# Fitting a small helical binder to RsfS

How does a small protein hold a surface where oily side chains lie among charges, hydroxyls and exposed backbone? Covering the oily parts releases water, which is favorable, but any polar group buried along the way needs a new partner. That was the problem posed by this site on the ribosomal silencing factor RsfS from Bacillota.

The target sequence was: MDKDSAELTLKILKILDDKKALELKALFVGELTTVADYFVIASGTSTTHVKSLCDEVLERLAEEGVTVNHIEGYNSATWILMDYGSIVVHIFTKDERNFYSLERLWGDAKEIALDNVIFD

The starting design, a minibinder of 70 residues, was: DDLPELLFAFARIMTLDISRRSKNKKLVKKIIEIFKKMIKAKDSNEIRKLFKELLELLFEAKKEIKKQQQ

Co-folded model of the target and the binder:
């Protein structure tokens, strides 16, 4: 398990929680797919909230010298994908998340326990 | 509307991953056929519905791969 990616995942979770993201989930998928090591999944209450969550992650990670590779879906903001390489962040509106139920594809993935997260 | 581009990118990555790992050639062919329909579709709602259908097939394939690894 890559410790730097795990630490970054925890930071992303904290950022999303600070901005009141709903249904926060982080999955270790490195043994299940070649796409990434971690998926972070969150819901926003509106497309405006989804954009705000994306903006906050982007800004706070940039302040630490971490730049995103790609962002997809920002304009529509019913589903934004942020590609940080080993970590992929998915931010949905609640309806779009329910429509796809995307996390079923990794239902056997180990979920990172949020109650074990060290807060800043 | 940039949602279709996200759906194509995600679908492409997942289809390639599953097609390399699955031994069920019939299911893989079905997944590829749905992905091809997505690419040809012009309506955003049609693309969204085909993507959902693709996800169901991908879920089925992942279940079979898990059984093969056990």
């Amino acid at each position: 398990m890559d410790k730097d990616s795990a630490e970054l995942t925890l930071k992303i979770l904290k950022i999303l929680d600070d901005k009141k993201a709903l249904e926060l989930k982080a999955l270790f998928v490195g043994e299940l797919t070649t796409v990434a090591d971690y998926f972070v999944i969150a819901s926003g209450t509106s497309t405006t909230h989804v954009k705000s969550l994306c903006d906050e992650v982007l800004e706070r990670l940039a302040e630490e010298g971490v730049t995103v590779n790609h962002i997809e879906g920002y304009n529509s903001a019913t589903w934004i994908l942020m590609d940080y390489g080993s970590i992929v962040v998915h931010i949905f509106t609640k309806d779009e998340r329910n429509f796809y139920s995307l996390e079923r594809l990794w239902g056997d993935a180990k979920e990172i326990a949020l109650d074990n997260v060290i807060f800043d | 509307d940039d949602l279709p581009e996200l759906l194509f990118a995600f679908a492409r990555i997942m289809t390639l991953d599953i097609s390399r790992r699955s031994k069920n050639k019939k299911l893989v062919k079905k997944i590829i056929e749905i992905f091809k329909k997505m690419i040809k579709a012009k309506d955003s709602n049609e693309i969204r519905k085909l993507f959902k259908e693709l996800l169901e097939l991908l879920f089925e394939a992942k279940k079979e791969i898990k059984k093969q690894q056990q």

Every structure here was computed, and every change in binding was a prediction rather than a measurement. The binder faced RsfS with its first and third helices. A script chose the edits, and each variant was built on, and compared with, the best design so far, which I'll call the current lead.

## The third helix and the target's threonine loop

Let's begin on the third helix, with Glu56Asp/Lys62Tyr. Binder Glu56 had formed a salt bridge with target Arg104, while Lys62 lay against target Leu105 and hydrogen-bonded to its backbone. The pair was predicted to improve binding and became the current lead. Asp56 had no steady partner in this model, but Tyr62 settled against target Leu32 and Thr33, with a hydrogen bond to the latter. A ring tipped with a hydroxyl plausibly suited that partly oily, partly polar loop, although neither edit was tested alone.

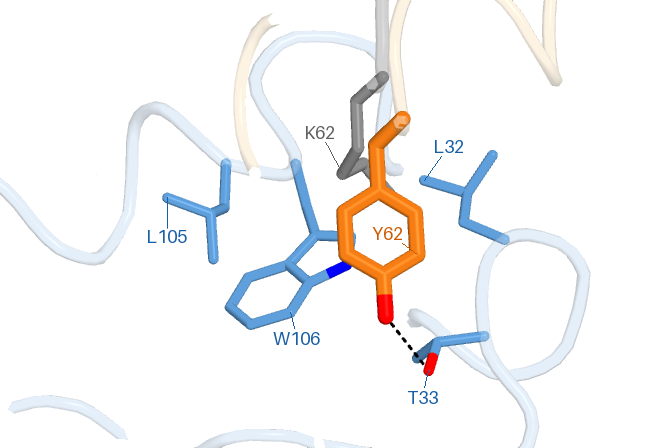
Lys62Tyr, with the old side chain gray, the new one orange, and target Leu32, Thr33, Leu105 and Trp106 blue. Throughout, dashed lines are the polar contacts of just the one model drawn; the text follows the consensus of the predictions, so the two can differ.

Next came Asp17Leu/Arg48Ile/Gln69Asn. Binder Asp17 had hydrogen-bonded to target Thr33 and Thr34, Arg48 had paired with target Glu96 and leaned on Phe99, and Gln69 had grazed target Glu31. This variant was expected to hurt binding badly and was dropped. It could not be placed reliably on the target, so the loss of two polar anchors was only a likely explanation.

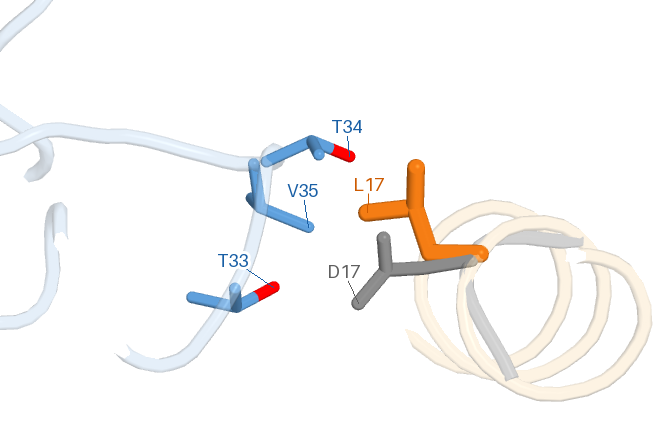
Asp17Leu, laid onto the earlier design's pose, beside target Thr33, Thr34 and Val35.

Asp17Val/Arg48Asp replaced the same partners of the target's threonines and Glu96, leaving binder Gln69 alone. The prediction was a severe impairment of binding, again with no trustworthy arrangement of the complex. Valine's side chain offered no hydrogen bonds, and aspartate may have been repelled by target Glu96. Either could have been responsible.

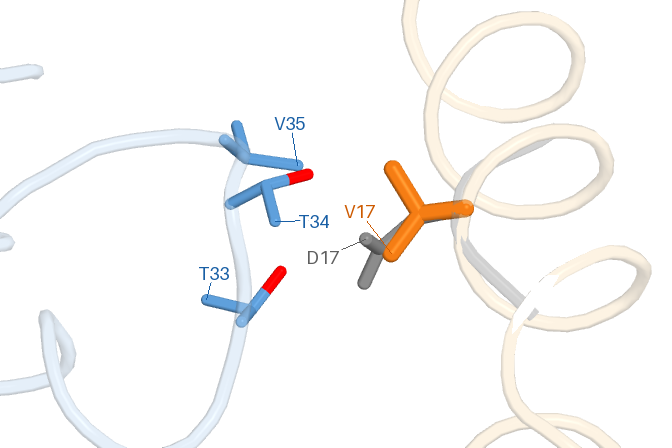
Asp17Val, superimposed on the earlier design's pose, with target Thr33, Thr34 and Val35.

## Around the target's aromatic side chains

In Met14Leu/Lys52Val, the outgoing methionine had touched target Val35 and Trp106, and the lysine had rested on target Phe99. These edits were expected to help, and both were carried forward. Leu14 kept the tryptophan contact, Val52 reached target Tyr100 as well as Phe99, and binder Phe10 gained target Phe39 and Leu81. Compact hydrophobic side chains may have let the helices seat more closely.

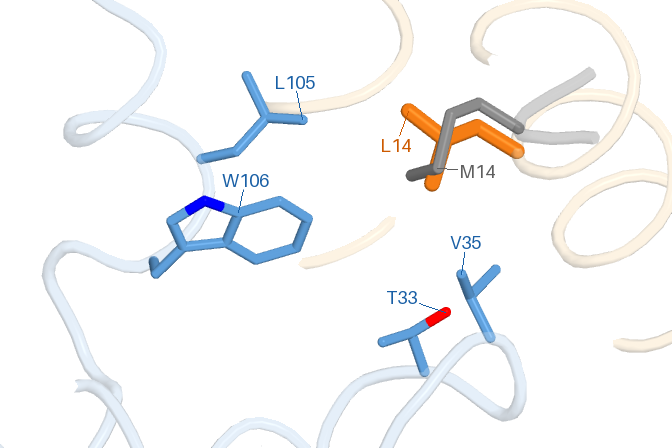
Met14Leu among target Thr33, Val35, Leu105 and Trp106.

Ala9Ile/Val52Tyr enlarged two binder residues, an alanine that just brushed target Glu72 and the valine on target Phe99 and Tyr100. Predicted binding suffered greatly. Ile9 pressed against the glutamate, Tyr52 kept only Phe99, and binder Leu6 lost target Ile80. An oily group beside a carboxylate, or too much bulk at either position, could have been the cause.

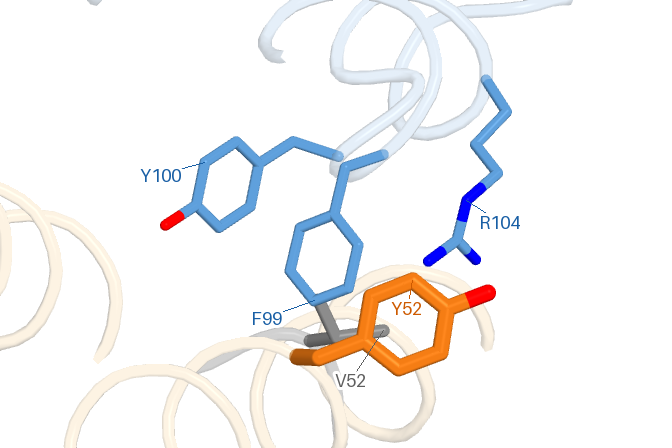
Val52Tyr near target Phe99, Tyr100 and Arg104.

What about Arg48Ala/Gln69Asn? In the current lead, binder Arg48 hydrogen-bonded to target Tyr100 besides engaging Glu96 and Phe99, while Gln69 scarcely reached target Glu31. The variant was predicted to impair binding. Ala48 still touched Phe99 but made neither polar interaction, and Asn69 had no lasting contact. The arginine had far more to lose, which made its removal the likelier cause.

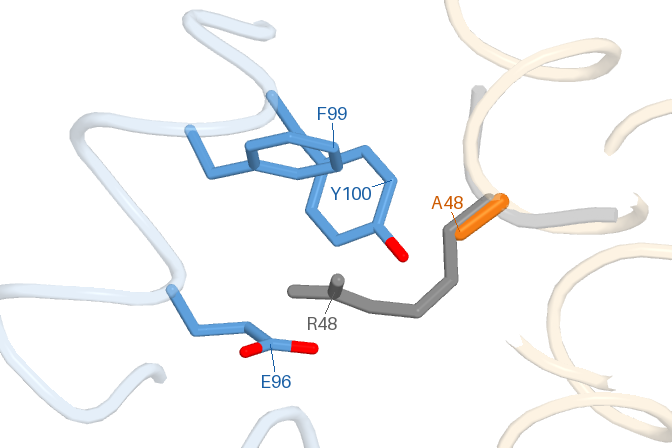
Arg48Ala facing target Glu96, Phe99 and Tyr100.

## Along the first helix

Leu6Phe/Ile13Ala changed a leucine nestled among target Glu72, Trp79, Ile80 and Leu81, and an isoleucine lying on target Val35. It was expected to hurt considerably. The binder shifted in the model, with Phe6 now meeting target Val35, Leu81 and Val88, and Ala13 hardly reaching Val35. Binder Asp2 also lost its hydrogen bonds to the backbone of target Tyr74 and Asn75. Perhaps redistributing bulk along the helix had spoiled its fit.

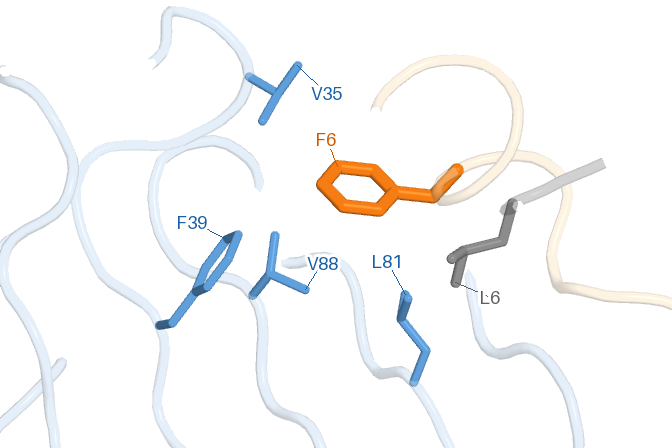
Leu6Phe, with the old binder laid onto the new pose, near target Val35, Phe39, Leu81 and Val88.

Leu6Val/Leu14Lys/Asp17His altered that same leucine, together with the binder's contacts to target Trp106 and to Thr33 and Thr34. A large loss of binding was predicted. Val6 no longer reached target Ile80 or Leu81, Lys14 brought a charge against target Phe39 and Trp106, and His17 made neither threonine hydrogen bond. Each looked costly, and their shares could not be separated.

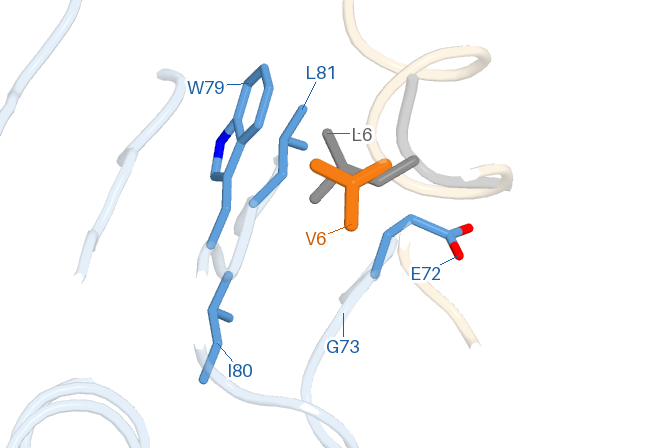
Leu6Val beside target Glu72, Trp79, Ile80 and Leu81.

Now consider Asp2Tyr/Arg48Met. Binder Asp2 had hydrogen-bonded to the backbone of target Tyr74, Asn75 and Ser76, and to the serine's side chain, while Arg48 held target Glu96, Phe99 and Tyr100. The edits were predicted to impair binding severely, and no dependable model of the complex emerged. Both replacements were uncharged, so two separate polar attachments had probably gone at once.

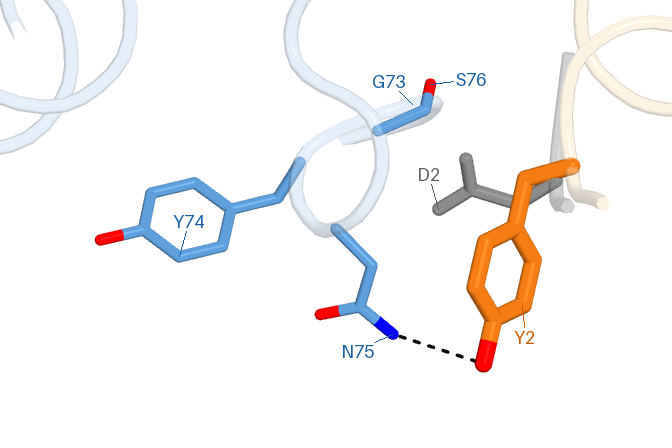
Asp2Tyr at the target loop of Gly73, Tyr74, Asn75 and Ser76.

Leu6His/Ile13Met returned to the binder residues covering the target's Trp79 strand and Val35. This combination was expected to hurt a great deal. Met13 preserved the valine contact, but His6 met target Glu72, Gly73 and Trp79 while giving up Ile80 and Leu81. Binder Asp1 and Asp2 each lost a hydrogen bond, and binder Glu5 came near the like charge of target Glu72. Histidine was probably a poor match for leucine's hydrophobic seat.

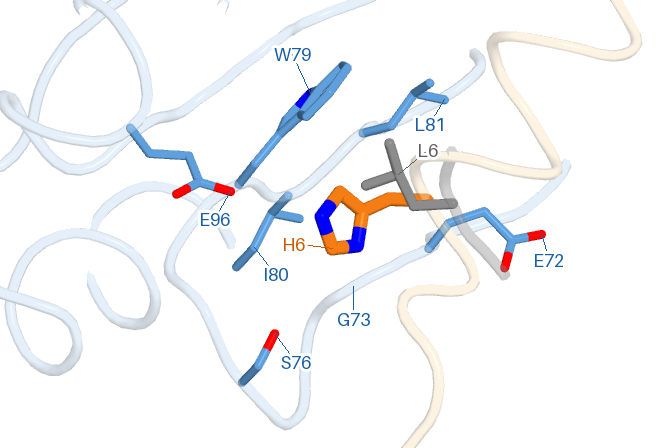
Leu6His with target Glu72, Gly73, Trp79, Ile80 and Leu81 among its surroundings.

With Asp17Thr/Arg21Val, both edits faced one loop. The aspartate had bonded to target Thr33 and Thr34, and the arginine to the backbone of target Leu32. Binding was predicted to be much weaker, and the binder's placement became uncertain. Even threonine, with its hydroxyl, may have been unable to stand in for a carboxylate, though the arginine's loss could have contributed.

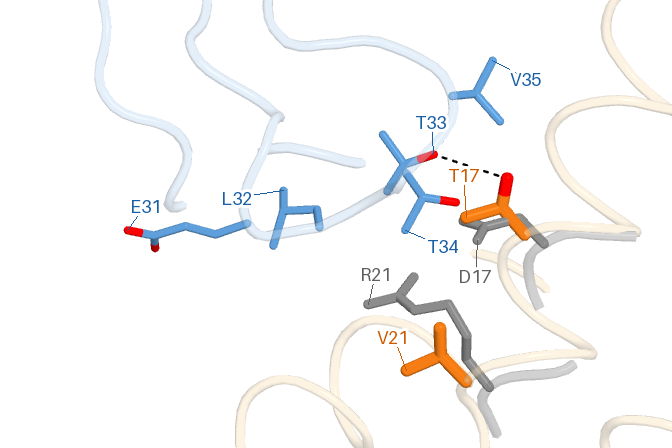
Asp17Thr/Arg21Val alongside the target loop from Glu31 to Val35.

## The target's Glu72 and Leu105 patches and the flanking loops

Ala9Ser/Phe59Ala replaced the alanine at the fringe of target Glu72 and a ring that lay across target Arg104 and Leu105. The variant was expected to help, and it took over as the current lead. Ser9 hydrogen-bonded to the glutamate, while Ala59 touched only Leu105. A small hydrogen-bond donor seemed to suit the acid better than isoleucine had, but removing the ring may also have mattered.

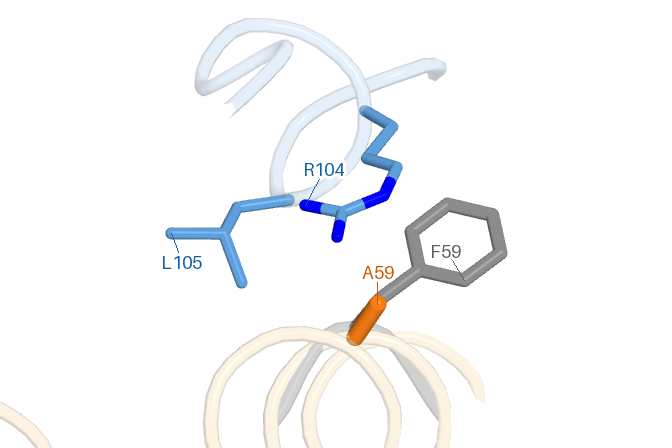
Phe59Ala opposite target Arg104 and Leu105.

In Arg21Met/Ala59Met, the arginine had bonded to the backbone of target Leu32 and touched Thr34, and the alanine had sat on target Leu105. Predicted binding was essentially unchanged, so the current lead stayed. Met21 only skimmed the loop, whereas Met59 reached target Arg104 as well as Leu105. Either a loss and a gain cancelled, or neither position mattered much.

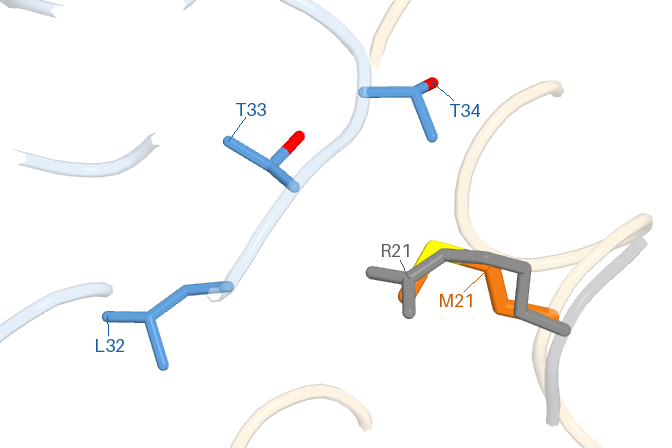
Arg21Met next to target Leu32, Thr33 and Thr34.

Asp2Ser/Lys66Ile took in both ends of the binder, where the aspartate gripped the target loop from Gly73 to Ser76 and the lysine touched target Leu32. It was predicted to impair binding. Ser2 found no stable partner, although Ile66 contacted target Leu32 and Asp108. The added packing apparently could not repay the loss of a hydrogen-bond network.

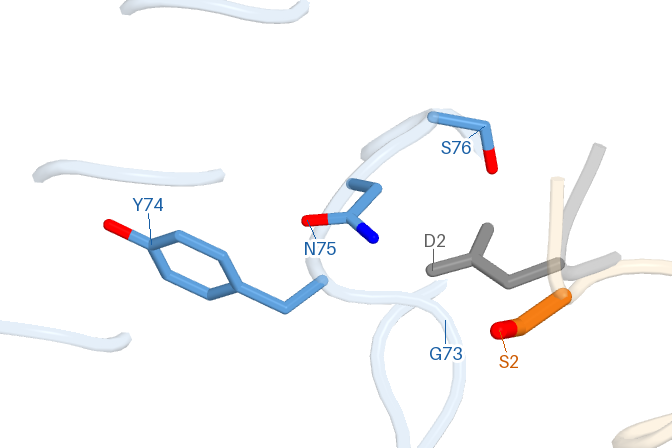
Asp2Ser by target Gly73, Tyr74, Asn75 and Ser76.

Asp2Glu/Leu6Val lengthened that loop-binding aspartate by one carbon and shortened the leucine on target Glu72, Trp79 and Leu81. Together they were expected to hurt. Val6 kept those three neighbors, but Glu2 let go of the loop, and binder Leu3 and Leu7 came off target Trp79. This suggested that negative charge alone was insufficient at binder position 2, although the valine may have helped unsettle the helix.

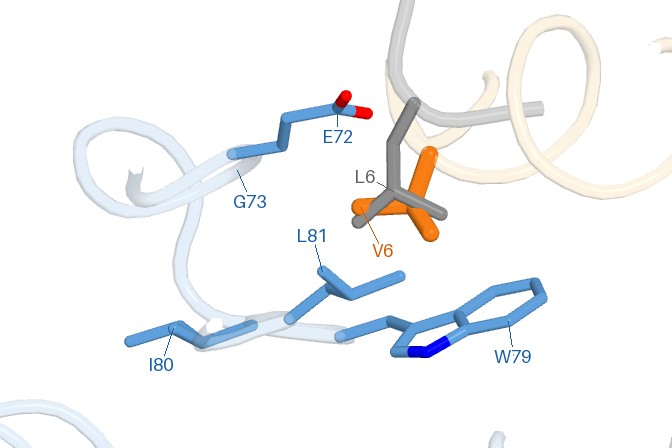
Leu6Val amid target Glu72, Gly73, Trp79, Ile80 and Leu81.

## The surface around target Val35

Glu5Lys/Ile13Arg/Ala59Leu changed a glutamate in faint contact with target Glu72, the isoleucine on target Val35 and the alanine on target Leu105. Binding was predicted to improve, and all three edits entered the current lead. Arg13 still lay on Val35, but added a hydrogen bond to target His70 and a salt bridge to Asp83. Lys5 remained marginal, and Leu59 stayed on Leu105. Arginine's hydrocarbon stem plausibly did the isoleucine's job while its charged tip reached new partners, though the other edits may have shared the credit.

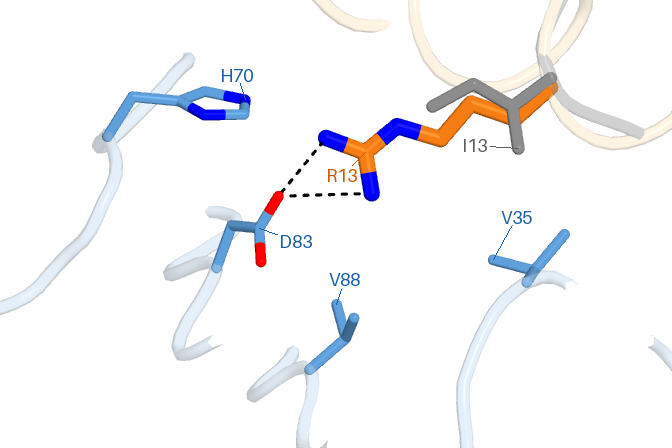
Ile13Arg with target Val35, His70, Asp83 and Val88.

Arg13Ile/Leu59Phe put back two starting residues, replacing the arginine that spanned target Val35, His70 and Asp83 and the leucine on target Leu105. This was expected to hurt binding and was not kept. Ile13 retained only Val35, Phe59 touched target Arg104 and Leu105, and binder Ser9 lost its bond to target Glu72. That supported a role for the arginine's polar contacts, without excluding a cost from the phenylalanine.

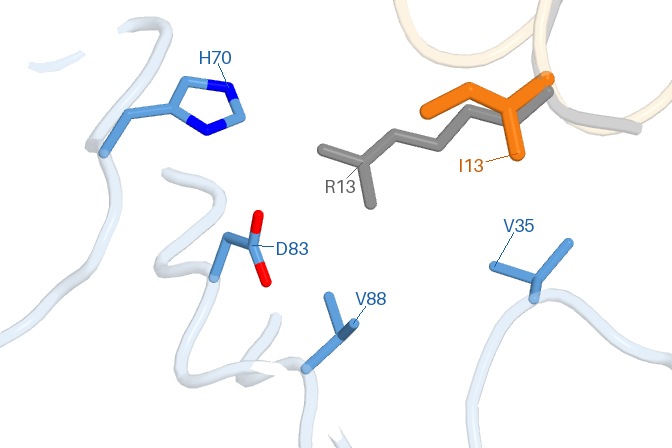
Arg13Ile against target Val35, His70, Asp83 and Val88.

## The whole interface

The best design overall was the one produced by Glu5Lys/Ile13Arg/Ala59Leu. Relative to the start it carried Glu5Lys/Ala9Ser/Ile13Arg/Met14Leu/Lys52Val/Glu56Asp/Phe59Leu/Lys62Tyr, and it was predicted to bind far better. Its interface was modelled with confidence, and here binder Asp56 did form a salt bridge with target Arg104.

Its sequence was: DDLPKLLFSFARRLTLDISRRSKNKKLVKKIIEIFKKMIKAKDSNEIRKLFVELLDLLLEAYKEIKKQQQ

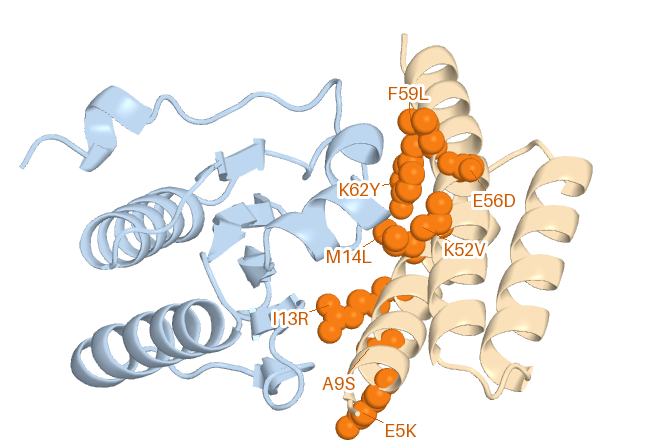
The whole final complex, with the target pale blue, the binder pale orange, and side chains that differ from the start as orange spheres.

So what did RsfS want from a binder? The predictions favored a hydrophobic center of well-matched size. Binder Leu3, Leu7, Phe10, Phe51 and Leu55, none of them edited, covered the region around target Trp79, Tyr100 and Leu102. Beside them, the favored binder residues were leucine at 6 and 14, valine at 52, and tyrosine at 62, where packing and hydrogen bonding were both available.

Around that center, the predictions favored precisely placed polar groups: binder Asp2 on the target's Ser76 loop, Asp17 on its two threonines, Arg48 on its Glu96, Arg13 reaching its His70 and Asp83, and Ser9 beside its Glu72. Binder position 59 appeared tolerant of alanine, methionine or leucine.

The predictions went against every variant that replaced binder Asp2, Leu6, Asp17 or Arg48, even with a close chemical relative. They also disfavored the variants with a charge at position 14 or extra bulk at 9 and 52. Because edits always came in groups, these preferences remained inferences, but together they favored covering the target's oily surface without crowding it, and giving its polar groups partners of suitable charge and reach.